User: A phenylalanine on one helix of this gammaproteobacterial thioredoxin faces an antibody Fv. How do mutations in the Fv change the interface?

Target: MSQIESLQGKEVTVLFGTWCHDSEREVPRLFKLLDQSEVDLQNLTLFAVDRKKTDPDGFAARLELQYTPTIIVSEGGQEIARIIERPLEGLATDLQSQLSP

Starting Fv: VH: EVQLQESGPSLVKPSQTLSLTCSVTGDPNKALSLSWIRKFPGNKLEYMGYISRKGSTTYHPSLKSRISITRDTSKNQHYLQLSSVTTEDTATYYCANYGMSYWGEGTLVTVSA VL: DIVLTQSPATLSVTPGDSVSLSCRASQSILSILHWYQQKSHESPRLLIKYASDLESGIPSRFSGSGSGTDFTLSINSVETEDFGMYFCQQNLEKPSTFGGGTKLEIK

Model: Each mutant is compared with the template, the best design so far, which changes only after a gain. Every structure, gain, loss and neutral result is a computed estimate, not a measurement. Numbering is sequential along each chain, and residues without a heavy-chain or light-chain label are the target's, like that phenylalanine, Phe31.

User: Heavy-chain Tyr98 rests against Asp35, and light-chain Leu92 against Phe31. What about Tyr98→Ser with Leu92→Val?

Model: The predicted loss is large, with no reliable binding mode. Both side chains shrink, probably giving up useful surface.

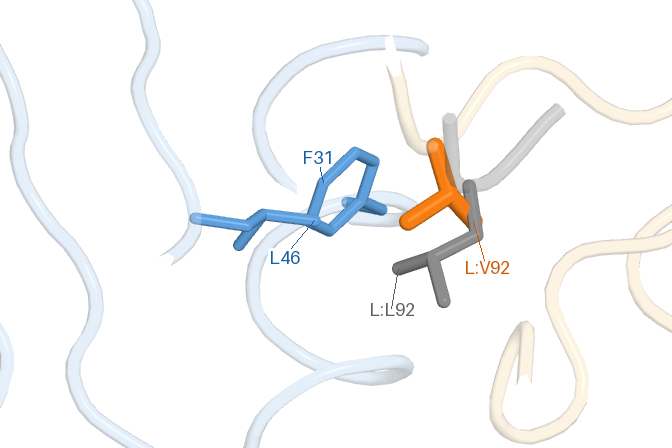
Light-chain Leu92→Val near Phe31 and Leu46, with old side chains gray, new ones orange and target residues blue. In every panel, a dashed line is a polar contact in that particular model; the discussion ignores those that don't recur across predictions.

User: What about light-chain Leu92→Phe and Glu93→Tyr in CDR-L3? The leucine touches Phe31; the glutamate has no steady partner.

Model: The predicted effect is positive, making this the template. Light-chain Phe92 reaches Phe16, Val27, Phe31 and Leu46, and light-chain Tyr93 also meets Leu46. Together the rings likely bury more of this hydrophobic patch.

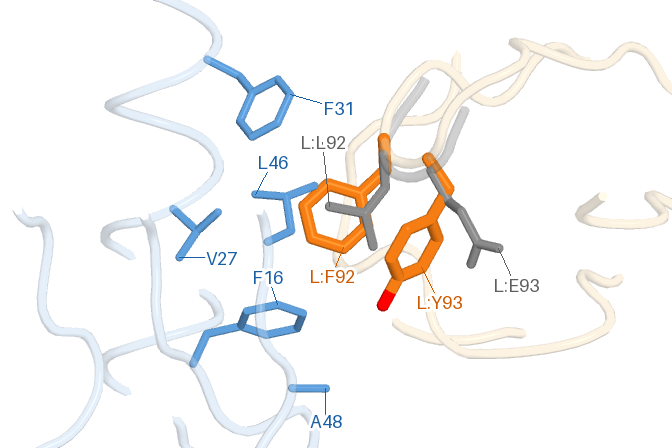
Light-chain Leu92→Phe and Glu93→Tyr with Phe16, Val27, Phe31, Leu46 and Ala48.

User: Light-chain Lys49 and Asp53 form salt bridges to Asp35 and Lys32, respectively. How do Lys49→Tyr and Asp53→Trp fare?

Model: They bring a large predicted loss, and the complex cannot be modelled with confidence. Bulky rings probably suit these charged partners poorly.

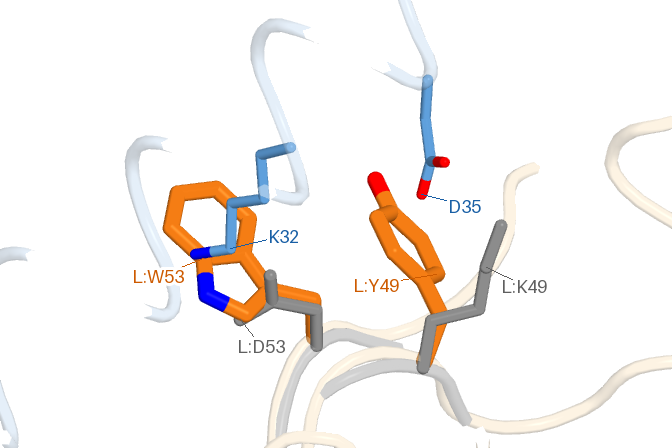
Light-chain Lys49→Tyr and Asp53→Trp near Lys32 and Asp35.

User: And heavy-chain Ala31→Asp with Lys54→Thr? The alanine makes no lasting contact, while the lysine lies against Gln8 and Asp40.

Model: The predicted effect is neutral. The aspartate finds no partner, and the threonine hydrogen-bonds to Asp40, perhaps offsetting the lysine's lost contacts.

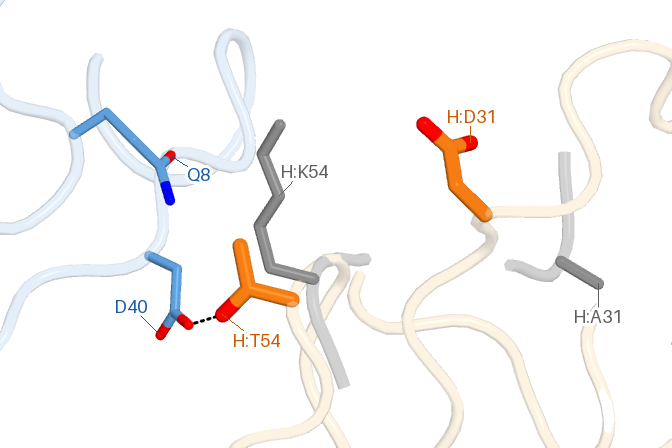
Heavy-chain Ala31→Asp and Lys54→Thr, with Gln8 and Asp40.

User: Suppose heavy-chain Lys54→Thr comes instead with light-chain Ser31→Gly, where the serine grazes Pro28.

Model: Little change is predicted. The threonine again bonds to Asp40, and the glycine still skims Pro28, suggesting that the serine contributes little.

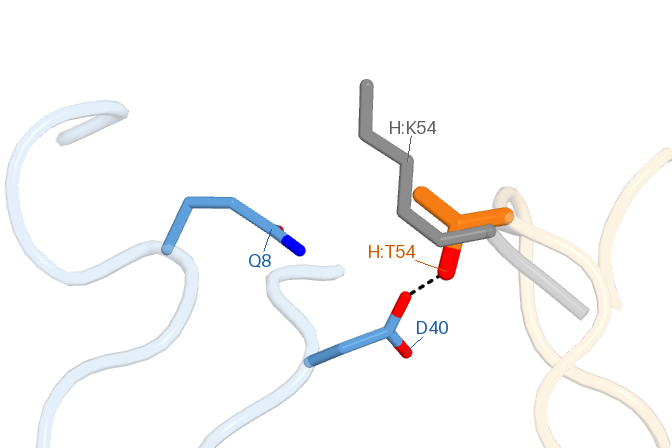
Heavy-chain Lys54→Thr beside Gln8 and Asp40.

User: Heavy-chain Ser33 hydrogen-bonds to Glu38, and heavy-chain Ser52 to Asp40. What follows from Ser33→Gly and Ser52→Arg?

Model: A predicted loss. The arginine forms a salt bridge with Asp40, but the bond to Glu38 goes. That missing bond, or arginine's bulk, may outweigh the charge pairing.

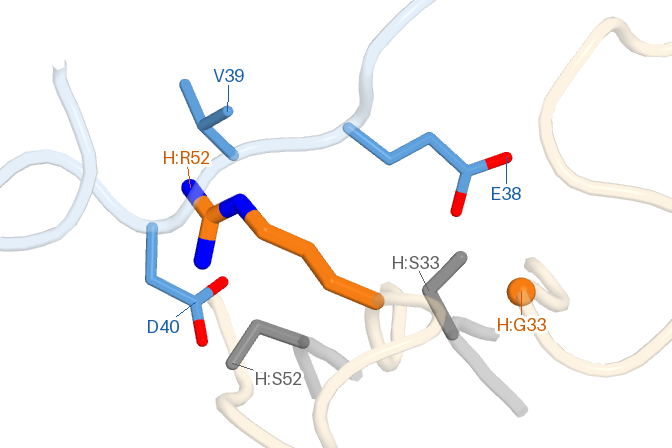
Heavy-chain Ser33→Gly and Ser52→Arg with Glu38, Val39 and Asp40.

User: What about heavy-chain Gly99→Arg with light-chain Asp53→Glu? The glycine has no steady contact; the aspartate pairs with Lys32.

Model: This is a predicted gain and the new template. The CDR-H3 arginine pairs with Glu38 and hydrogen-bonds to the backbone of Asp35 and Gln36. The glutamate keeps the Lys32 bridge, though light-chain Lys49 loses Asp35. Positive charge plausibly suits this acidic helix end, but neither mutation is tested alone.

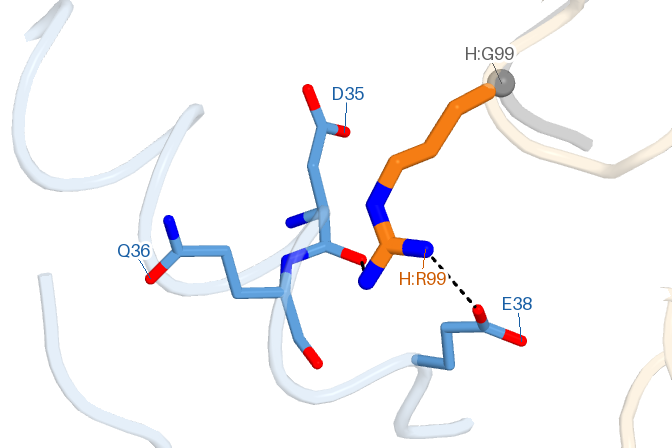
Heavy-chain Gly99→Arg with Asp35, Gln36 and Glu38.

User: Light-chain Leu30 covers Phe16, Thr18, Val27 and Pro28, while light-chain Phe92 sits on the hydrophobic patch. What do Leu30→Arg and Phe92→Met do?

Model: The predicted effect is strongly negative, and no dependable arrangement emerges. Placing charge on a greasy surface and removing a ring could both be costly.

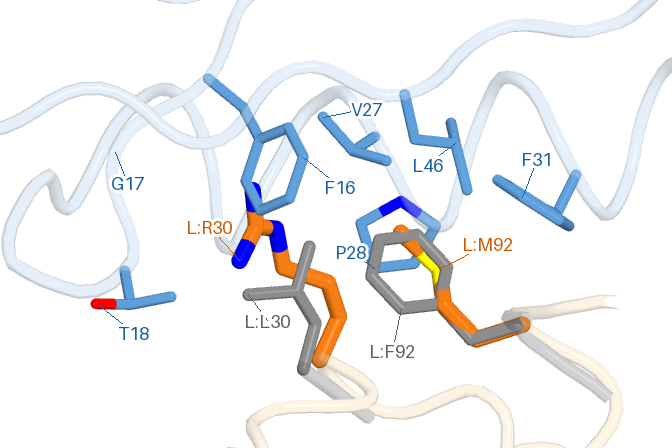
Light-chain Leu30→Arg and Phe92→Met overlaid on the template's pose, with Phe16, Thr18, Val27, Pro28, Phe31 and Leu46.

User: And light-chain Ser28→Arg with Tyr93→Ser? The old residues touch Thr18 and Leu46, respectively.

Model: A large loss is predicted. The arginine still meets Thr18 without gaining a salt bridge, the serine leaves Leu46, and light-chain Phe92 loses Val27. Weaker hydrophobic coverage is a possible cause.

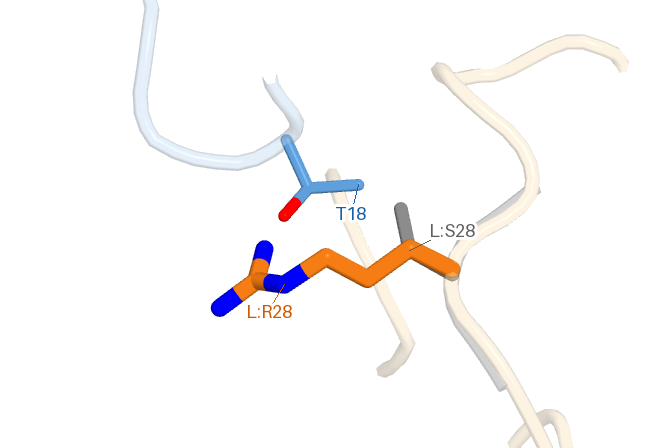
Light-chain Ser28→Arg beside Thr18.

User: In CDR-H2, heavy-chain Ser52 bonds to Asp40, and heavy-chain Lys54 now pairs with Glu5 and touches Gln8. What of Ser52→Gly and Lys54→Tyr?

Model: The mutant shows a predicted gain and becomes the template. The tyrosine hydrogen-bonds to Glu5 and lies against Gln8 and Asp40. The glycine hardly contacts Asp40, but the backbone of heavy-chain residues 53 through 56 now hydrogen-bonds to it. Glycine may let the loop settle around the carboxylate.

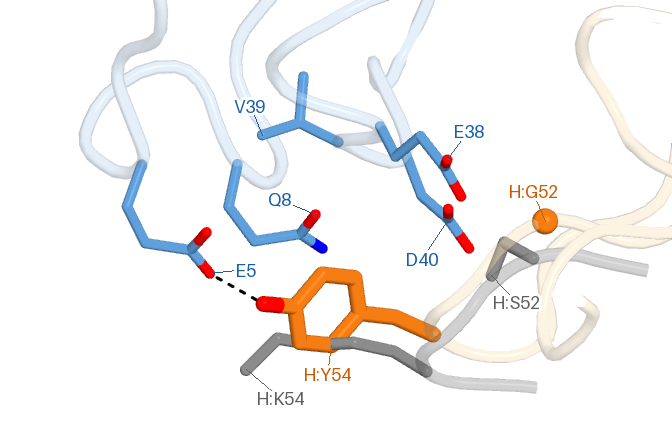
Heavy-chain Ser52→Gly and Lys54→Tyr with Glu5, Gln8, Glu38, Val39 and Asp40.

User: Heavy-chain Arg99 engages Asp35, Gln36 and Glu38. Light-chain Tyr50 lies against Phe31 and Lys32, bonding to Asp35 and the Phe31 backbone. What about Arg99→Gly with Tyr50→Phe?

Model: The predicted effect is negative. The phenylalanine keeps the ring contacts but lacks the hydroxyl for either bond, and the glycine only brushes Asp35. Light-chain Lys49 regains Asp35, apparently too little compensation.

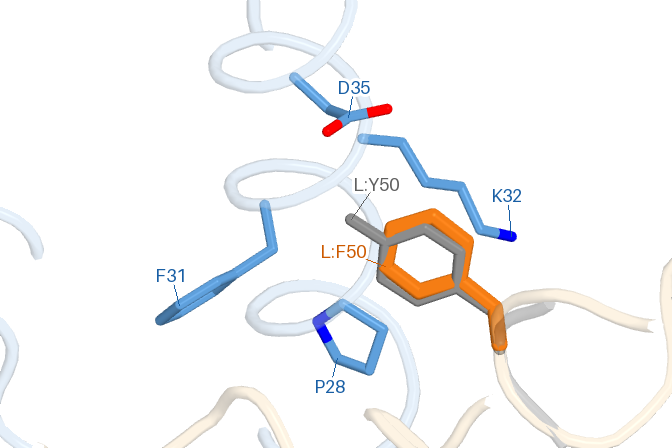
Light-chain Tyr50→Phe with Pro28, Phe31, Lys32 and Asp35.

User: How about heavy-chain Gly52→His, where the glycine skims Asp40, with light-chain Phe92→Tyr on the hydrophobic patch?

Model: They give a large predicted loss. The histidine bonds to the backbone of Glu38, Val39 and Asp40, but heavy-chain Arg53 and Tyr54 lose their backbone bonds to Asp40. The new tyrosine keeps the phenylalanine's neighbors. A crowded loop or a buried hydroxyl could be responsible.

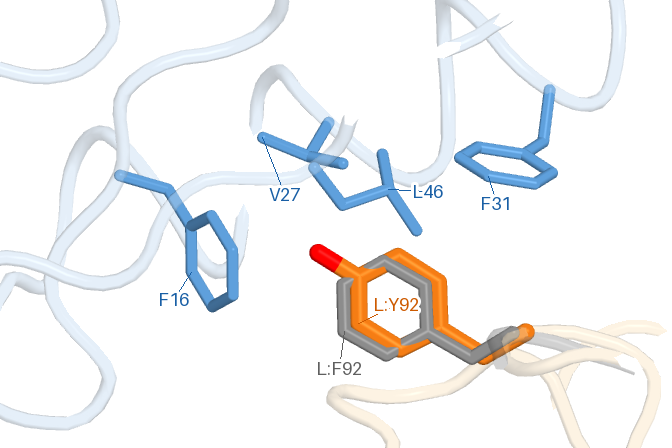
Light-chain Phe92→Tyr with Phe16, Val27, Phe31 and Leu46.

User: Heavy-chain Ser33 bonds to Glu38, and heavy-chain Tyr54 spans Glu5, Gln8 and Asp40. What happens with Ser33→Lys and Tyr54→Thr?

Model: The result is a predicted loss. The lysine bonds to the Val39 backbone instead, the threonine makes only faint contact, and heavy-chain Gly55 and Ser56 lose their backbone bonds to Asp40. The loop's hold seems to loosen.

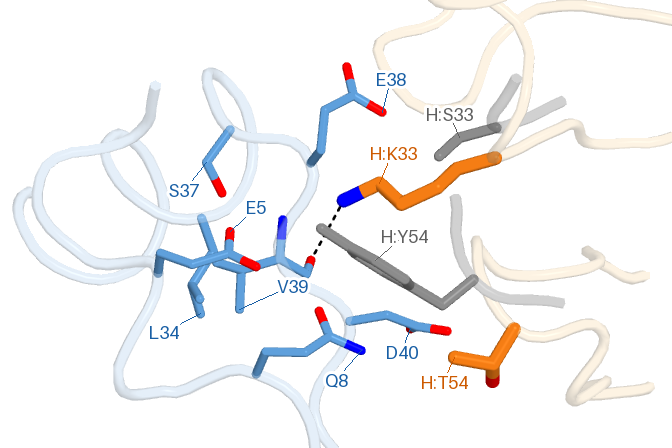
Heavy-chain Ser33→Lys and Tyr54→Thr with Glu5, Gln8, Glu38, Val39 and Asp40.

User: And light-chain Tyr50→Leu with Glu53→Asp? The tyrosine engages Phe31, Lys32 and Asp35; the glutamate pairs with Lys32.

Model: The predicted effect is sharply negative. The leucine retains only Lys32, and heavy-chain bonds to Glu5, Glu38 and Asp40 also drop away. Aspartate keeps the salt bridge and served in earlier templates, so the missing tyrosine is the likelier cause.

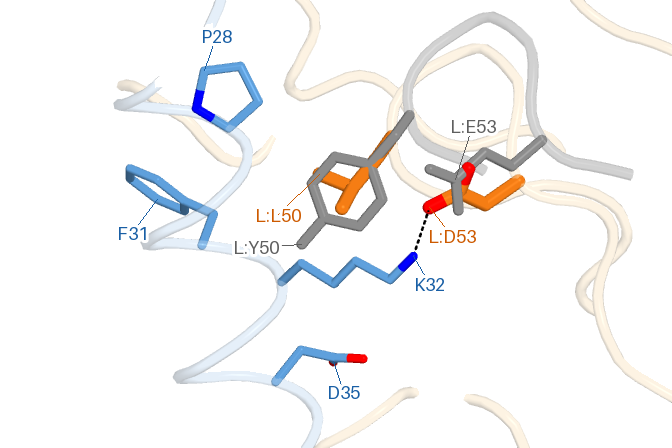
Light-chain Tyr50→Leu and Glu53→Asp with Pro28, Phe31, Lys32 and Asp35.

User: What about heavy-chain Arg99→Lys with light-chain Leu30→Phe? The arginine holds Asp35, Gln36 and Glu38; the leucine covers Phe16, Thr18, Val27 and Pro28.

Model: The prediction is essentially unchanged. The lysine loses the Glu38 bridge, while the phenylalanine extends to Ser23 and Glu24. These effects may cancel, or both may be small.

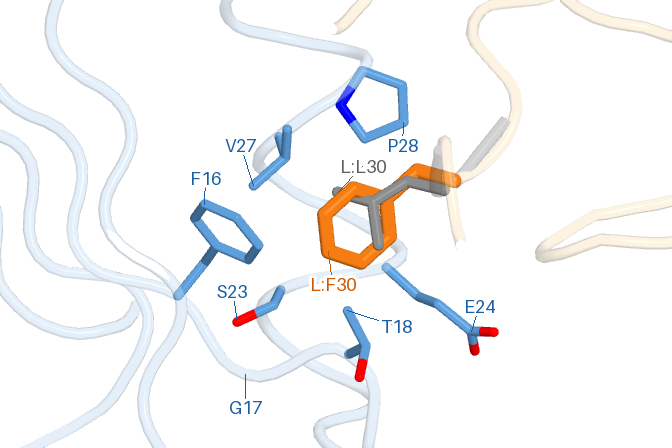
Light-chain Leu30→Phe with Phe16, Thr18, Ser23, Glu24, Val27 and Pro28.

User: Which design comes out best, and what does this target want?

Model: The best carries heavy-chain Ser52→Gly, Lys54→Tyr and Gly99→Arg with light-chain Asp53→Glu, Leu92→Phe and Glu93→Tyr. Its predicted gain over the start is large, with a confidently modelled interface.

Final Fv: VH: EVQLQESGPSLVKPSQTLSLTCSVTGDPNKALSLSWIRKFPGNKLEYMGYIGRYGSTTYHPSLKSRISITRDTSKNQHYLQLSSVTTEDTATYYCANYRMSYWGEGTLVTVSA VL: DIVLTQSPATLSVTPGDSVSLSCRASQSILSILHWYQQKSHESPRLLIKYASELESGIPSRFSGSGSGTDFTLSINSVETEDFGMYFCQQNFYKPSTFGGGTKLEIK

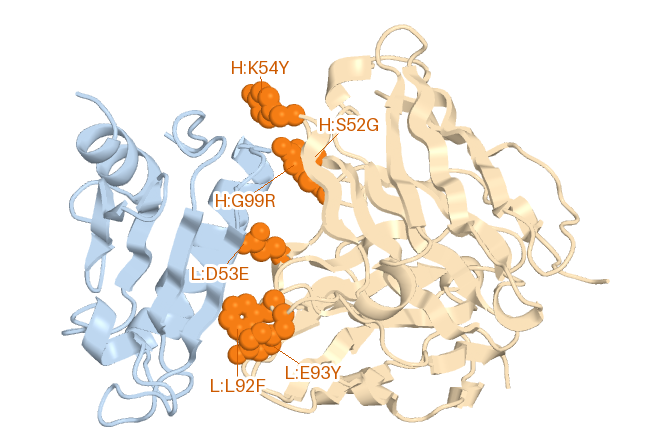
The final complex, with the target pale blue, the binder pale orange and changed side chains as orange spheres.

The predictions favor hydrophobic cover over Phe16, Val27, Pro28, Phe31 and Leu46, supplied by light-chain Phe92, Tyr93, Ile32 and leucine or phenylalanine at 30. Along the helix, they favor light-chain Tyr50, with both ring and hydroxyl, and an acidic light-chain residue 53 opposite Lys32. On the acidic side, they favor heavy-chain Ser33 and Arg99 at Glu38, with heavy-chain Gly52 and Tyr54 in a loop whose backbone cradles Asp40.

Because the mutations come in pairs, individual contributions remain uncertain. The predictions nevertheless argue against bulk at heavy-chain 52, charge or smaller side chains over the hydrophobic patch, and replacing the helix's salt-bridge partners with rings.